The starting design is an antibody Fv with no well-defined predicted position on its target, the protein with UniProt accession P78833.

Target sequence: MSFPASTHVYIAKIIGKKGEGDKILDLLSKVNEHVLKSEPFTKTYYFARDAKNPDYIFGLELYDSKEVLENSHKTSNPFLAFANYLTSTHAPLAEPLQLLNFKVVDGHLDKDNLGPDAKDYVLYTEYTGDSATLKQQLTVNPKADTSLIIHSLDDPSLYAVVTRYSKSGIEPGPAEISGATSVSQQVIYSGVGFLNRP

Starting design: VH: QVQLQQWGAGLLKPSETLSLTCAVYGGSFSDYYWSWIRQPPGKGLEWIGEIYHSGSTNYNPSLKSRVTISVETSKNQFSLKLSSVTAADTAVYYCARGDYWSGSFDYWGRGTLVTVSS VL: DIEMTQSPDSLAVSLGERATINCRSSQSVLYSSNNKNYLAWYQQNPGQPPKLLIYWASTRESGVPDRFSGSGSGTDFTLTISSLQAEDVAVYYCQQYYSTPYTFGQGTKVEIK

The predicted pose of the binder on its target:
Amino acid sequence: MSFPASTHVYIAKIIGKKGEGDKILDLLSKVNEHVLKSEPFTKTYYFARDAKNPDYIFGLELYDSKEVLENSHKTSNPFLAFANYLTSTHAPLAEPLQLLNFKVVDGHLDKDNLGPDAKDYVLYTEYTGDSATLKQQLTVNPKADTSLIIHSLDDPSLYAVVTRYSKSGIEPGPAEISGATSVSQQVIYSGVGFLNRP
Amino acid sequence: QVQLQQWGAGLLKPSETLSLTCAVYGGSFSDYYWSWIRQPPGKGLEWIGEIYHSGSTNYNPSLKSRVTISVETSKNQFSLKLSSVTAADTAVYYCARGDYWSGSFDYWGRGTLVTVSS
Amino acid sequence: DIEMTQSPDSLAVSLGERATINCRSSQSVLYSSNNKNYLAWYQQNPGQPPKLLIYWASTRESGVPDRFSGSGSGTDFTLTISSLQAEDVAVYYCQQYYSTPYTFGQGTKVEIK
């Protein structure tokens, strides 16, 4: 699988106050409708809940370039409505929005959207450690429907892996990587959007 | 330690609606699927359906037209309604936790015998 | 629907002897993408709810004695009790969780000969 070298990846960590997850996802579903219709160079636009905290919203966004993001997505009316809600005096976030910048190292996307009736989950795993060692040890899982290895543009020691299987029952726990000094995993479910443009 | 406690009426007449509630104690409500499973006396187990804390449901197609499973997340409770009961619906009804990671049922309620009179 | 068929329907085994229960699914419960068999085994004592023994076809649930083991793949599975104890007198069920509706075998009653 190849991605253009210009491919820009965002990981969004949106930690809402208690009860805010539904509204945040509702606004993001409207952004997704606009992205599908009007932003053909957006490869992935997927937002979903953390399985342990339903008000913690995880986002995965892939754009053909950072310029696509800045010139079309950030200026759209649905995005502005979403962004204005997050910064409103209602103050829906428990923590400041985290928007992490990555590039693609290797991997593939799938064509299936995660629907509310699917038992499929997405695993998002962060590995921190020696960059060269992590790059060598992290490998694409060819049996996964989505297997994406990304490297932080903000923190060279940080890699992340996004994995999806089309059937439920994925064995929990991250792969052991000897080069990692820190590992964290999120299980993500019941999202809106797409992992690969239909 | 996770415990599931269930309650509801145990004796019904034909055409009535079966209604059972299950409360979850000692564990996370939001990380699991919650199921209803029934067992006619002296017979095997039949999965009725499941619900996630979001309200998302999956039902056994054989019962789908008569089944409603609902959730009250603020109380860590979920419930079963089965409409238009007949003698064939006489069974012990169990609530159970679906283990997301293994996909199996690791905790069960004690069961409620529901008898539909003739 | 995936049908689950157990054999035998009942089994009498001397104390300390090996008990073997078979389960067959009407279609494969092996998911090729993760190489996992979506199959569980339960023990049910009279008047009590089922108790999970084995999941993923061969993984023992925490607290289950080593004498219980599961094996098999695809469509054919086996629960083995290596040395039957008095407390193992129960009905045993297999269950697939590959797809909804989740379905159980008809059960196998194990008794002491």
């Amino acid at each position: 699988m190849s991605f253009p070298a210009s491919t820009h990846v965002y990981i969004a960590k949106i930690i809402g106050k208690k009860g805010e997850g539904d509204k945040i996802l509702d606004l993001l579903s409207k952004v997704n409708e606009h992205v599908l219709k009007s932003e053909p160079f957006t490869k992935t636009y997927y937002f979903a809940r953390d399985a342990k905290n339903p008000d913690y919203i995880f986002g995965l966004e892939l754009y053909d370039s950072k310029e696509v993001l800045e010139n079309s997505h950030k200026t759209s009316n649905p995005f502005l409505a979403f962004a204005n809600y997050l910064t409103s005096t209602h103050a829906p976030l428990a923590e400041p929005l985290q928007l992490l910048n990555f590039k693609v190292v290797d991997g593939h996307l799938d064509k299936d959207n995660l629907g509310p009736d699917a038992k499929d989950y997405v695993l998002y795993t962060e590995y921190t450690g020696d960059s060269a060692t992590l790059k060598q040890q992290l490998t694409v899982n060819p049996k996964a429907d989505t297997s994406l290895i990304i490297h932080s543009l903000d923190d060279p020691s940080l890699y992340a892996v996004v994995t999806r299987y089309s059937k439920s029952g994925i064995e929990p726990g991250p792969a052991e990587i000897s080069g990692a000094t820190s590992v964290s995993q999120q299980v993500i479910y019941s999202g809106v959007g797409f992992l690969n443009r239909p | 330690q996770v415990q599931l406690q269930q309650w509801g009426a145990g004796l019904l007449k034909p055409s009535e609606t079966l209604s059972l509630t299950c409360a979850v104690y000692g564990g996370s409500f939001s990380d699991y699927y919650w199921s209803w499973i029934r067992q006619p006396p002296g017979k095997g187990l039949e999965w009725i359906g499941e619900i996630y804390h979001s309200g998302s449901t999956n039902y056994n197609p054989s019962l789908k037209s008569r089944v409603t499973i609902s959730v009250e997340t603020s109380k860590n409770q979920f419930s079963l309604k089965l409409s238009s009961v007949t003698a064939a619906d006489t069974a012990v009804y169990y609530c159970a936790r679906g283990d997301y990671w293994s996909g199996s049922f690791d905790y069960w309620g004690r069961g409620t015998l529901v008898t539909v009179s003739s | 629907d995936i049908e689950m068929t157990q054999s035998p329907d009942s089994l009498a085994v001397s104390l300390g002897e090996r008990a073997t229960i078979n389960c067959r699914s009407s279609q494969s419960v092996l998911y090729s993408s993760n190489n996992k068999n979506y199959l569980a085994w339960y023990q049910q004592n009279p008047g009590q709810p089922p108790k999970l023994l084995i999941y993923w076809a061969s993984t023992r649930e925490s607290g289950v004695p080593d004498r219980f083991s599961g094996s098999g793949s695809g469509t054919d599975f086996t629960l083995t009790i290596s040395s039957l104890q008095a407390e193992d007198v129960a009905v045993y069920y297999c269950q697939q969780y590959y797809s909804t509706p989740y379905t159980f075998g008809q059960g196998t009653k194990v008794e002491i000969k």

All structures and effects here come from a computer model's assessment of the interface, and none is confirmed by experiment. Binder residues are marked VH or VL and numbered sequentially along each chain. The parent sequence is the best design so far.

## Variant 1

Q: What do VH Tyr33Phe (CDR-H1), VH Trp101Asp (CDR-H3) and VL Thr100Tyr (CDR-L3) do together?

A: They are predicted to be neutral, leaving the design as poor as before. Neither version settles on the target, so there are no contacts to compare. The starting design remains the parent sequence.

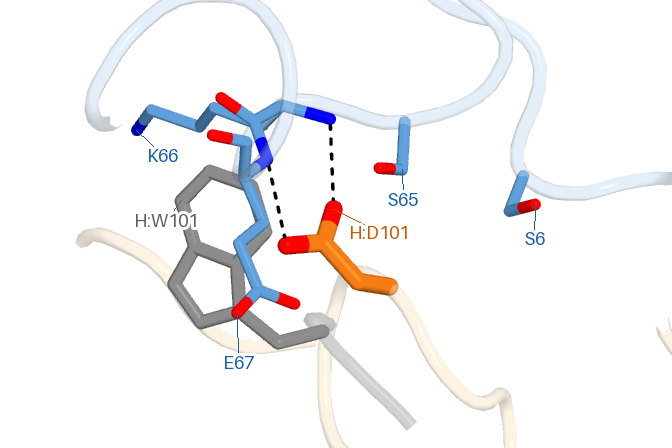
VH Trp101Asp near target Ser65, Lys66 and Glu67, with the old binder overlaid on the new pose (old side chain gray, new orange, target residues blue). Each close-up shows one of several predicted models, with close polar atoms joined by dashes; only those that persist from model to model count as bonds in the text.

## Variant 2

Q: What is the effect of VL Ser33Tyr in CDR-L1?

A: It is predicted to be beneficial and is carried forward. The Fv now takes a defined position, with VL Tyr33 against target Lys43. The ring plausibly offers the lysine's long hydrocarbon stem more surface than serine does.

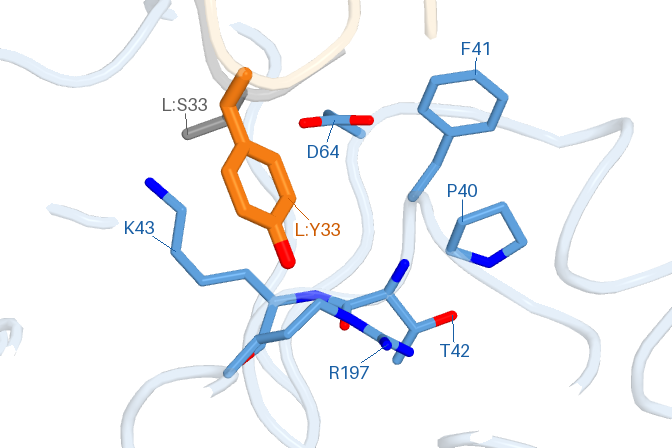
VL Ser33Tyr near target Phe41, Lys43 and Asp64, with the old binder overlaid on the new pose.

## Variant 3

Q: How does VH Ser56Tyr (CDR-H2) fare with VH Trp101Asp and Phe105Leu (CDR-H3)?

A: The modelled interface deteriorates, and the variant is dropped. In the parent sequence, VH Trp101 lies against target His8, Tyr63 through Lys66, and Leu69, while its backbone hydrogen-bonds to target Ser6. VH Ser56 touches target Leu153, and VH Phe105 has no lasting contact. The variant cannot be placed reliably, perhaps because it loses the broad indole ring.

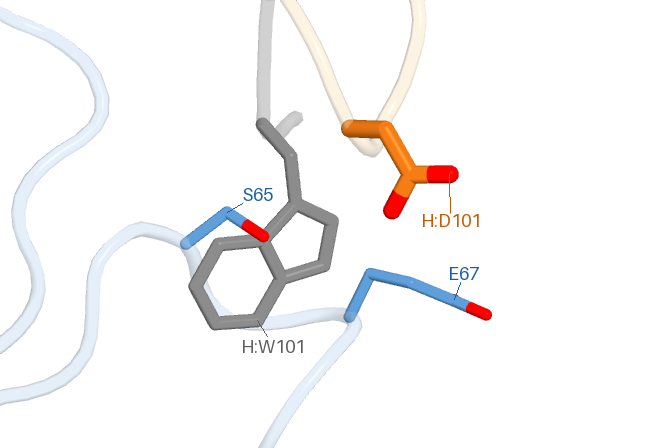
VH Trp101Asp near target Ser65 and Glu67, with the old binder overlaid on the new pose.

## Variant 4

Q: What follows from VH Ser56Tyr, VH Ser102Tyr, VL Tyr33Ser and VL Thr100Tyr?

A: The set is predicted to be damaging and is not kept. Tyrosines replace VH Ser102 and VL Thr100, which only graze target Ser6 and Ala5 respectively, while the ring against target Lys43 is removed. No clear binding position remains, and the cause cannot be assigned to one mutation.

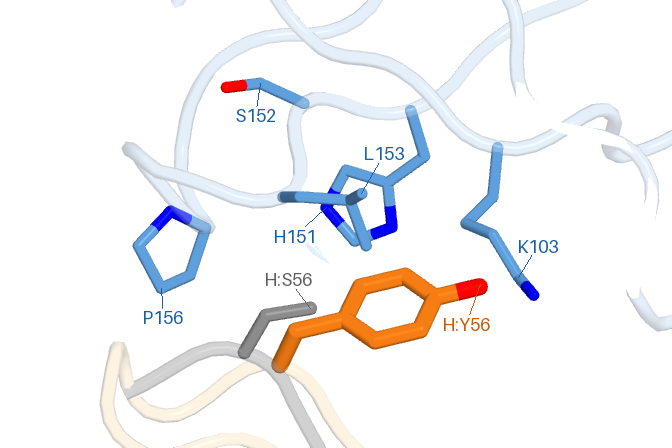
VH Ser56Tyr beside target Lys103, His151 and Leu153.

## Variant 5

Q: What happens when VH Trp101Asp is paired with VL Tyr33Ser?

A: The pair is predicted to destabilize the complex, so the parent sequence stands. One lost ring covered the area around target Ser65, and the other met target Lys43. Removing both may explain why the Fv no longer settles.

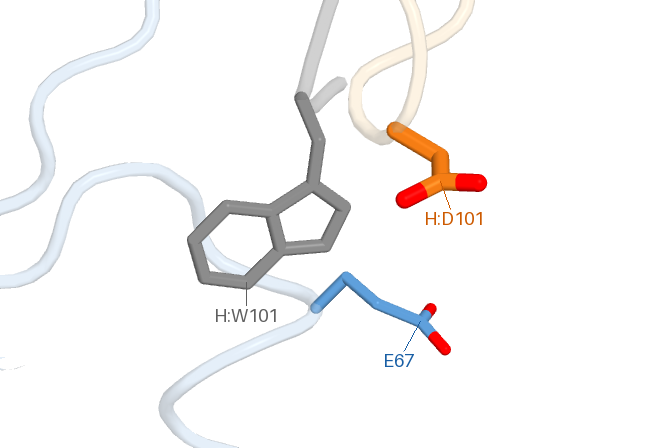
VH Trp101Asp near target Glu67, with the old binder overlaid on the new pose.

## Variant 6

Q: What if VH Ser56Tyr joins VH Trp101Asp and VL Tyr33Ser?

A: By the model, this variant is less likely to bind than the parent sequence, and it is discarded. Its placement is again uncertain. A larger side chain at the position facing target Leu153 apparently does not make up for the two missing rings.

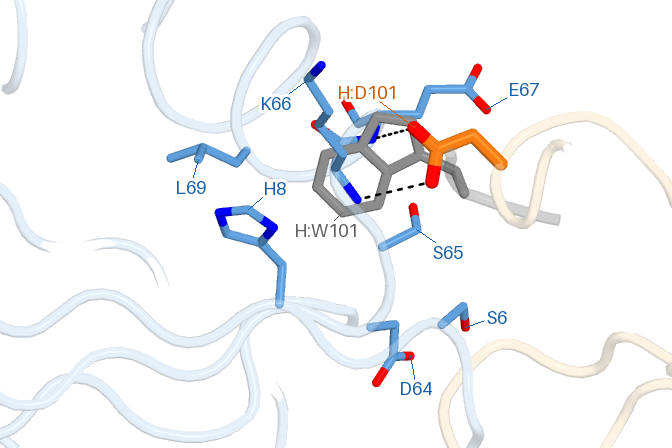
VH Trp101Asp among target Ser6, His8, Ser65 and Lys66.

## Variant 7

Q: How do VH Tyr100Glu and Trp101Met in CDR-H3 affect the complex?

A: They are predicted to be deleterious and are left behind. VH Tyr100 hydrogen-bonds to target His8 and rests against target Lys103 and Leu153 in the parent sequence, whereas the variant has no dependable placement. Flexible glutamate and methionine may be poor substitutes for two adjacent flat rings.

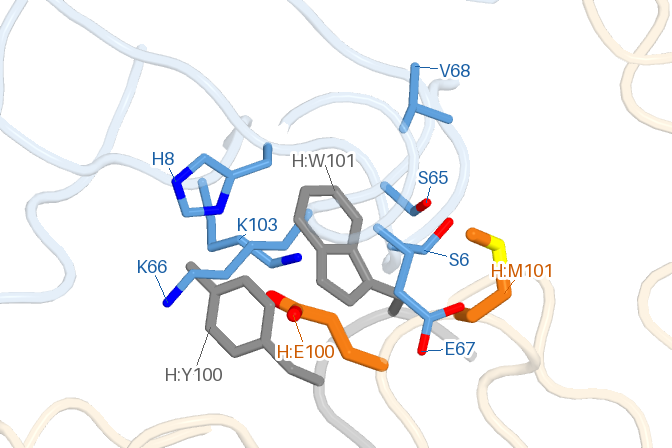
VH Tyr100Glu and Trp101Met near target His8, Lys66, Glu67 and Lys103.

## Variant 8

Q: What results from VH Ser56Tyr and Asn58Asp in CDR-H2, together with VL Tyr33Ser?

A: The modelled interface improves greatly, and this becomes the parent sequence. VH Tyr56 reaches target Lys103 and His151 as well as Leu153, which serine already touched. VH residue 58 makes no consistent contact in either form, and VL Ser33 only brushes target Lys43.

The Fv also shifts. VH Tyr100 leaves target His8 and Leu153 for Glu67, while VH Trp101 and VL Asn34 gain contact with target Phe41. The wider reach of VH Tyr56 may help, but variants 3, 4 and 6 also carried it, so any benefit seems to depend on the surrounding sequence.

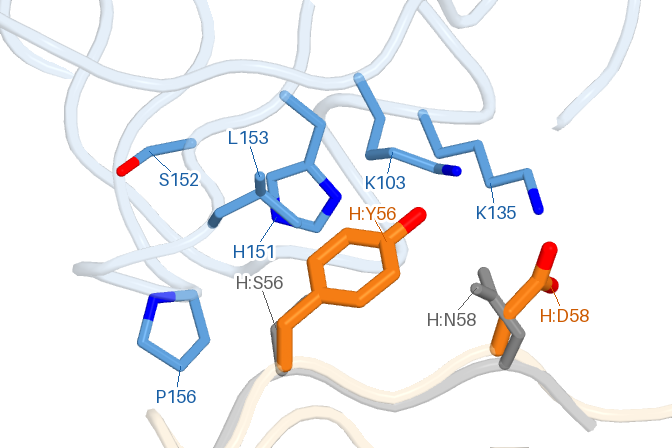
VH Ser56Tyr and Asn58Asp with target Lys103, Lys135, His151 and Leu153.

## Variant 9

Q: What do VH Asp99Arg and Ser104Tyr do in CDR-H3?

A: They are predicted to be severely damaging and are not adopted. Neither original residue holds a steady contact with the target, yet the Fv loses its defined position. The contacts do not explain this, though a charge reversal and added bulk could reshape the loop.

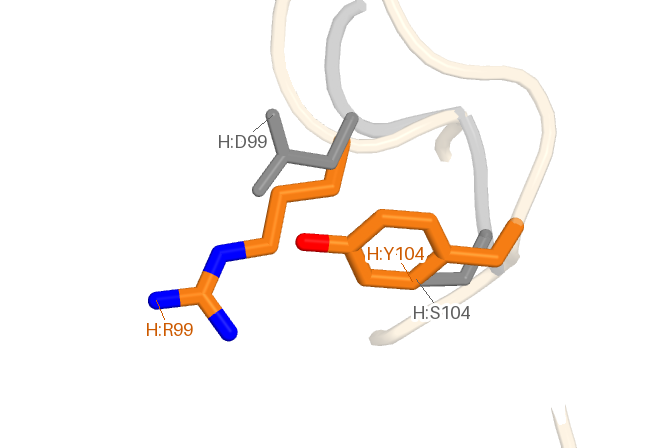
VH Asp99Arg and Ser104Tyr, with the old binder overlaid on the new pose and no target residue near enough to draw.

## Variant 10

Q: How does VH Trp101Asp fare alongside VL Ser33Asp?

A: The pair is predicted to be tolerated, with little net change, so the parent sequence stays. VH Trp101 lay against target Phe41, Asp64 and Ser65. VH Asp101 instead meets target Ser65 and Lys66 and hydrogen-bonds to the backbone of the helical target residues Lys66 and Glu67, a natural role for a carboxylate.

VL Asp33 sits more fully against target Lys43, bonding through its own backbone. Elsewhere, hydrogen bonds form with target His8 and Ser6, while one with target Asp64 disappears. Gains and losses may roughly cancel.

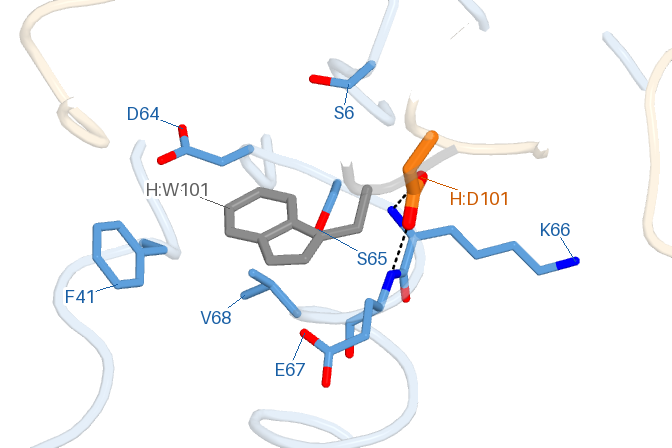
VH Trp101Asp beside target Phe41, Ser65, Lys66 and Glu67.

## Variant 11

Q: What if VH Trp101Asp comes with VH Asp31Ser in CDR-H1?

A: This is predicted to destabilize the complex sharply, and it is dropped. VH Ser31 loses the aspartate's faint contact with target Lys66. VH Asp101 makes the same backbone bonds as in variant 10 but lies close to the negative charge of target Glu67. VH Tyr56 also loses target Lys103, and VL Asn34 its bond to target Asp64. Repulsion and these losses may both contribute.

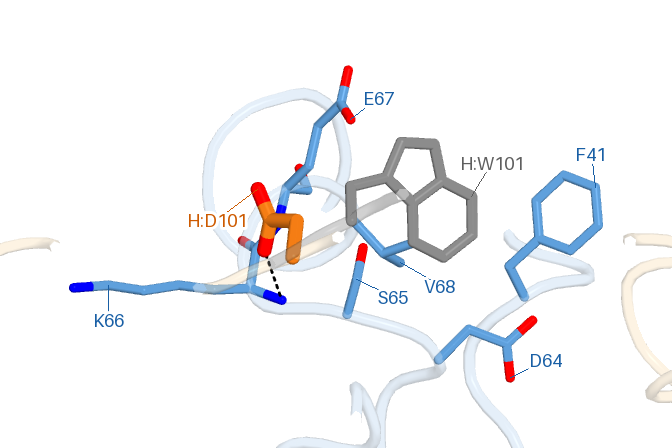
VH Trp101Asp near target Asp64, Ser65, Lys66 and Glu67.

## Variant 12

Q: What is the combined effect of VH Asp31Ser, Asp99Arg, Trp101Asp and Ser102Tyr?

A: The combination is predicted to be advantageous, and all four enter the parent sequence. VH Asp101 gives up the tryptophan's contacts with target Phe41 and Asp64, but nestles against target Ser6, Ser65 and Lys66, bonding to that lysine's backbone. VH Tyr102 covers target Ser6 and Ser65 and hydrogen-bonds to the latter, where serine had no regular partner.

VH Ser31 and Arg99 make no steady contact. Only VH Arg99 and Tyr102 separate this design from variant 11. The contacts point toward the tyrosine, but an indirect role for the arginine remains possible.

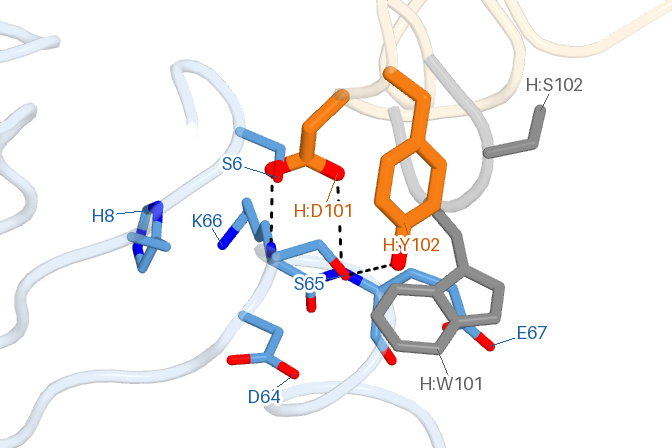
VH Trp101Asp and Ser102Tyr near target Ser6, Ser65 and Lys66, with the old binder overlaid on the new pose.

## Variant 13

Q: What comes of VL Ser33Asp (CDR-L1) with VL Tyr102Trp (CDR-L3)?

A: The modelled interface deteriorates, and neither is kept. VL Ser33, which now hydrogen-bonds to target Lys43, gives way to an aspartate that forms a salt bridge there. Either ring at VL 102 touches target Ala5.

Gains elsewhere include a salt bridge between VH Asp58 and target Lys135. However, VH Asp101 loses target Ser6 and Ser65, and VH Tyr102 loses its hydrogen bond, suggesting that the CDR-H3 fit outweighs the new charge pairs.

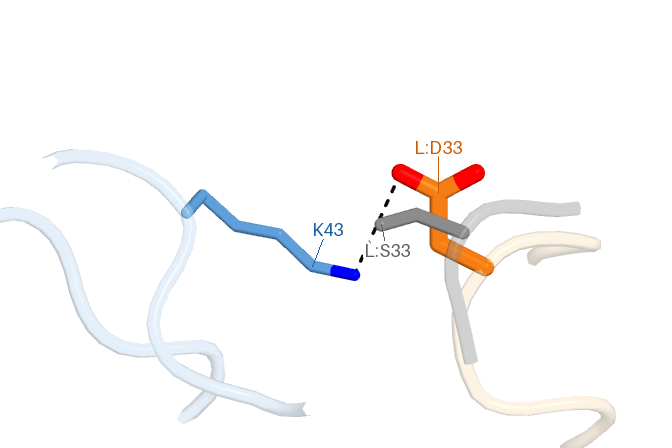
VL Ser33Asp beside target Lys43.

## Variant 14

Q: How do VH Lys64Gln (framework) and VH Tyr102Trp (CDR-H3) fare?

A: They are predicted to be highly deleterious, and the parent sequence is retained. Glutamine removes a positive charge near target Lys135, which might ease repulsion, while tryptophan replaces the tyrosine bonded to target Ser65. The Fv has no reliable position afterward, and this pair alone cannot show which mutation is responsible.

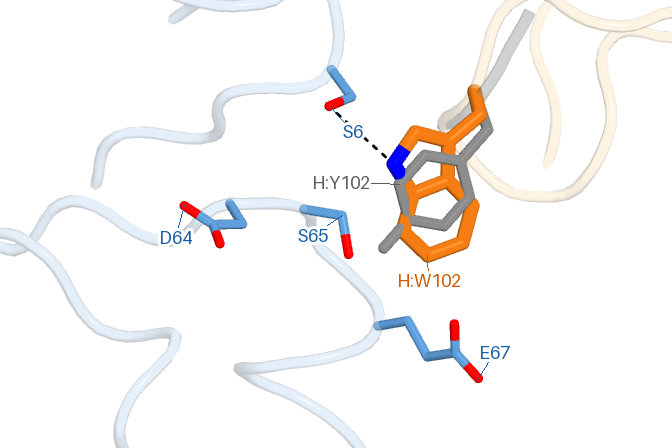
VH Tyr102Trp near target Ser6, Asp64, Ser65 and Glu67.

## Variant 15

Q: What does VH Tyr102Trp do alone?

A: By the model, it makes the Fv far less likely to bind, and it is rejected. This single mutation is enough to erase the defined placement. Tryptophan is bulkier and lacks tyrosine's hydroxyl, so it probably fits poorly against target Ser6 and Ser65.

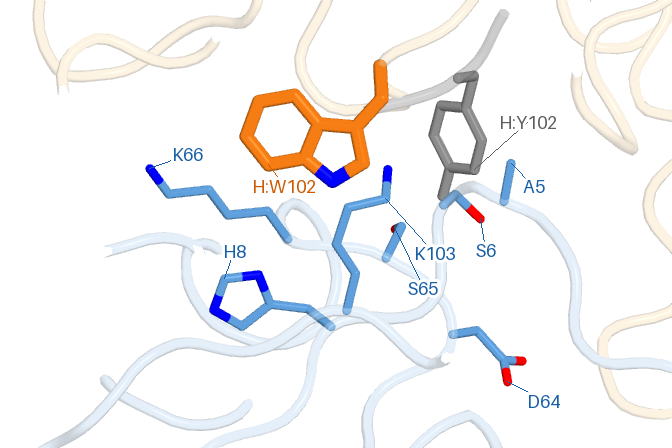
VH Tyr102Trp among target Ser6, His8, Ser65 and Lys66.

## What the predictions favor

The best design is variant 12, with a modelled interface far better than that of the start. It carries VH Asp31Ser, Ser56Tyr, Asn58Asp, Asp99Arg, Trp101Asp and Ser102Tyr, with the original VL.

Final design: VH: QVQLQQWGAGLLKPSETLSLTCAVYGGSFSSYYWSWIRQPPGKGLEWIGEIYHSGYTDYNPSLKSRVTISVETSKNQFSLKLSSVTAADTAVYYCARGRYDYGSFDYWGRGTLVTVSS VL: DIEMTQSPDSLAVSLGERATINCRSSQSVLYSSNNKNYLAWYQQNPGQPPKLLIYWASTRESGVPDRFSGSGSGTDFTLTISSLQAEDVAVYYCQQYYSTPYTFGQGTKVEIK

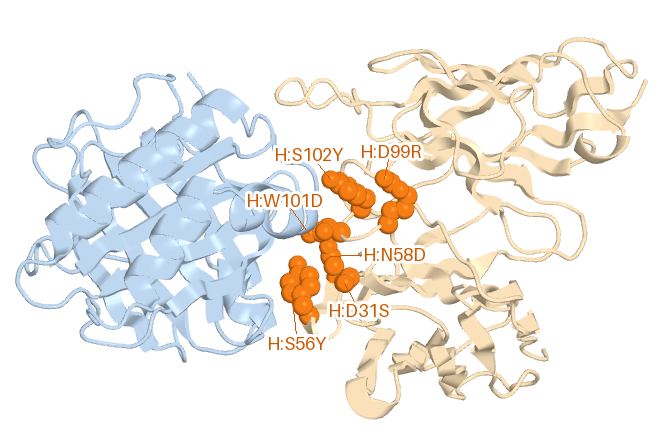
The whole final complex, with the target pale blue, the binder pale orange and side chains that differ from the start as orange spheres.

The predictions favor tyrosines supported by short polar side chains. The clearest preference is for tyrosine over tryptophan at VH 102, facing target Ser6 and Ser65. Beside it, VH Asp101 can bond to the target backbone, though it is acceptable only in some combinations, and VH Tyr100 meets target Glu67. VH Tyr52, Ser54 and Tyr56 gather around target Leu153, with VH Tyr56 extending to target Lys103 and His151.

VL Tyr31, Tyr38, Tyr98 and Tyr102 cover target Ser2 through Ala5. VL Ser33 and Asn34 supply hydrogen bonds to target Lys43 and Asp64 respectively, and VL Asn34 and Lys36 lie against target Phe41.

The predictions argue against stripping the rings from VH 100 and 101 together, placing a carboxylate close to the charge of target Glu67, or gaining salt bridges at the expense of the CDR-H3 fit around target Ser6 and Ser65.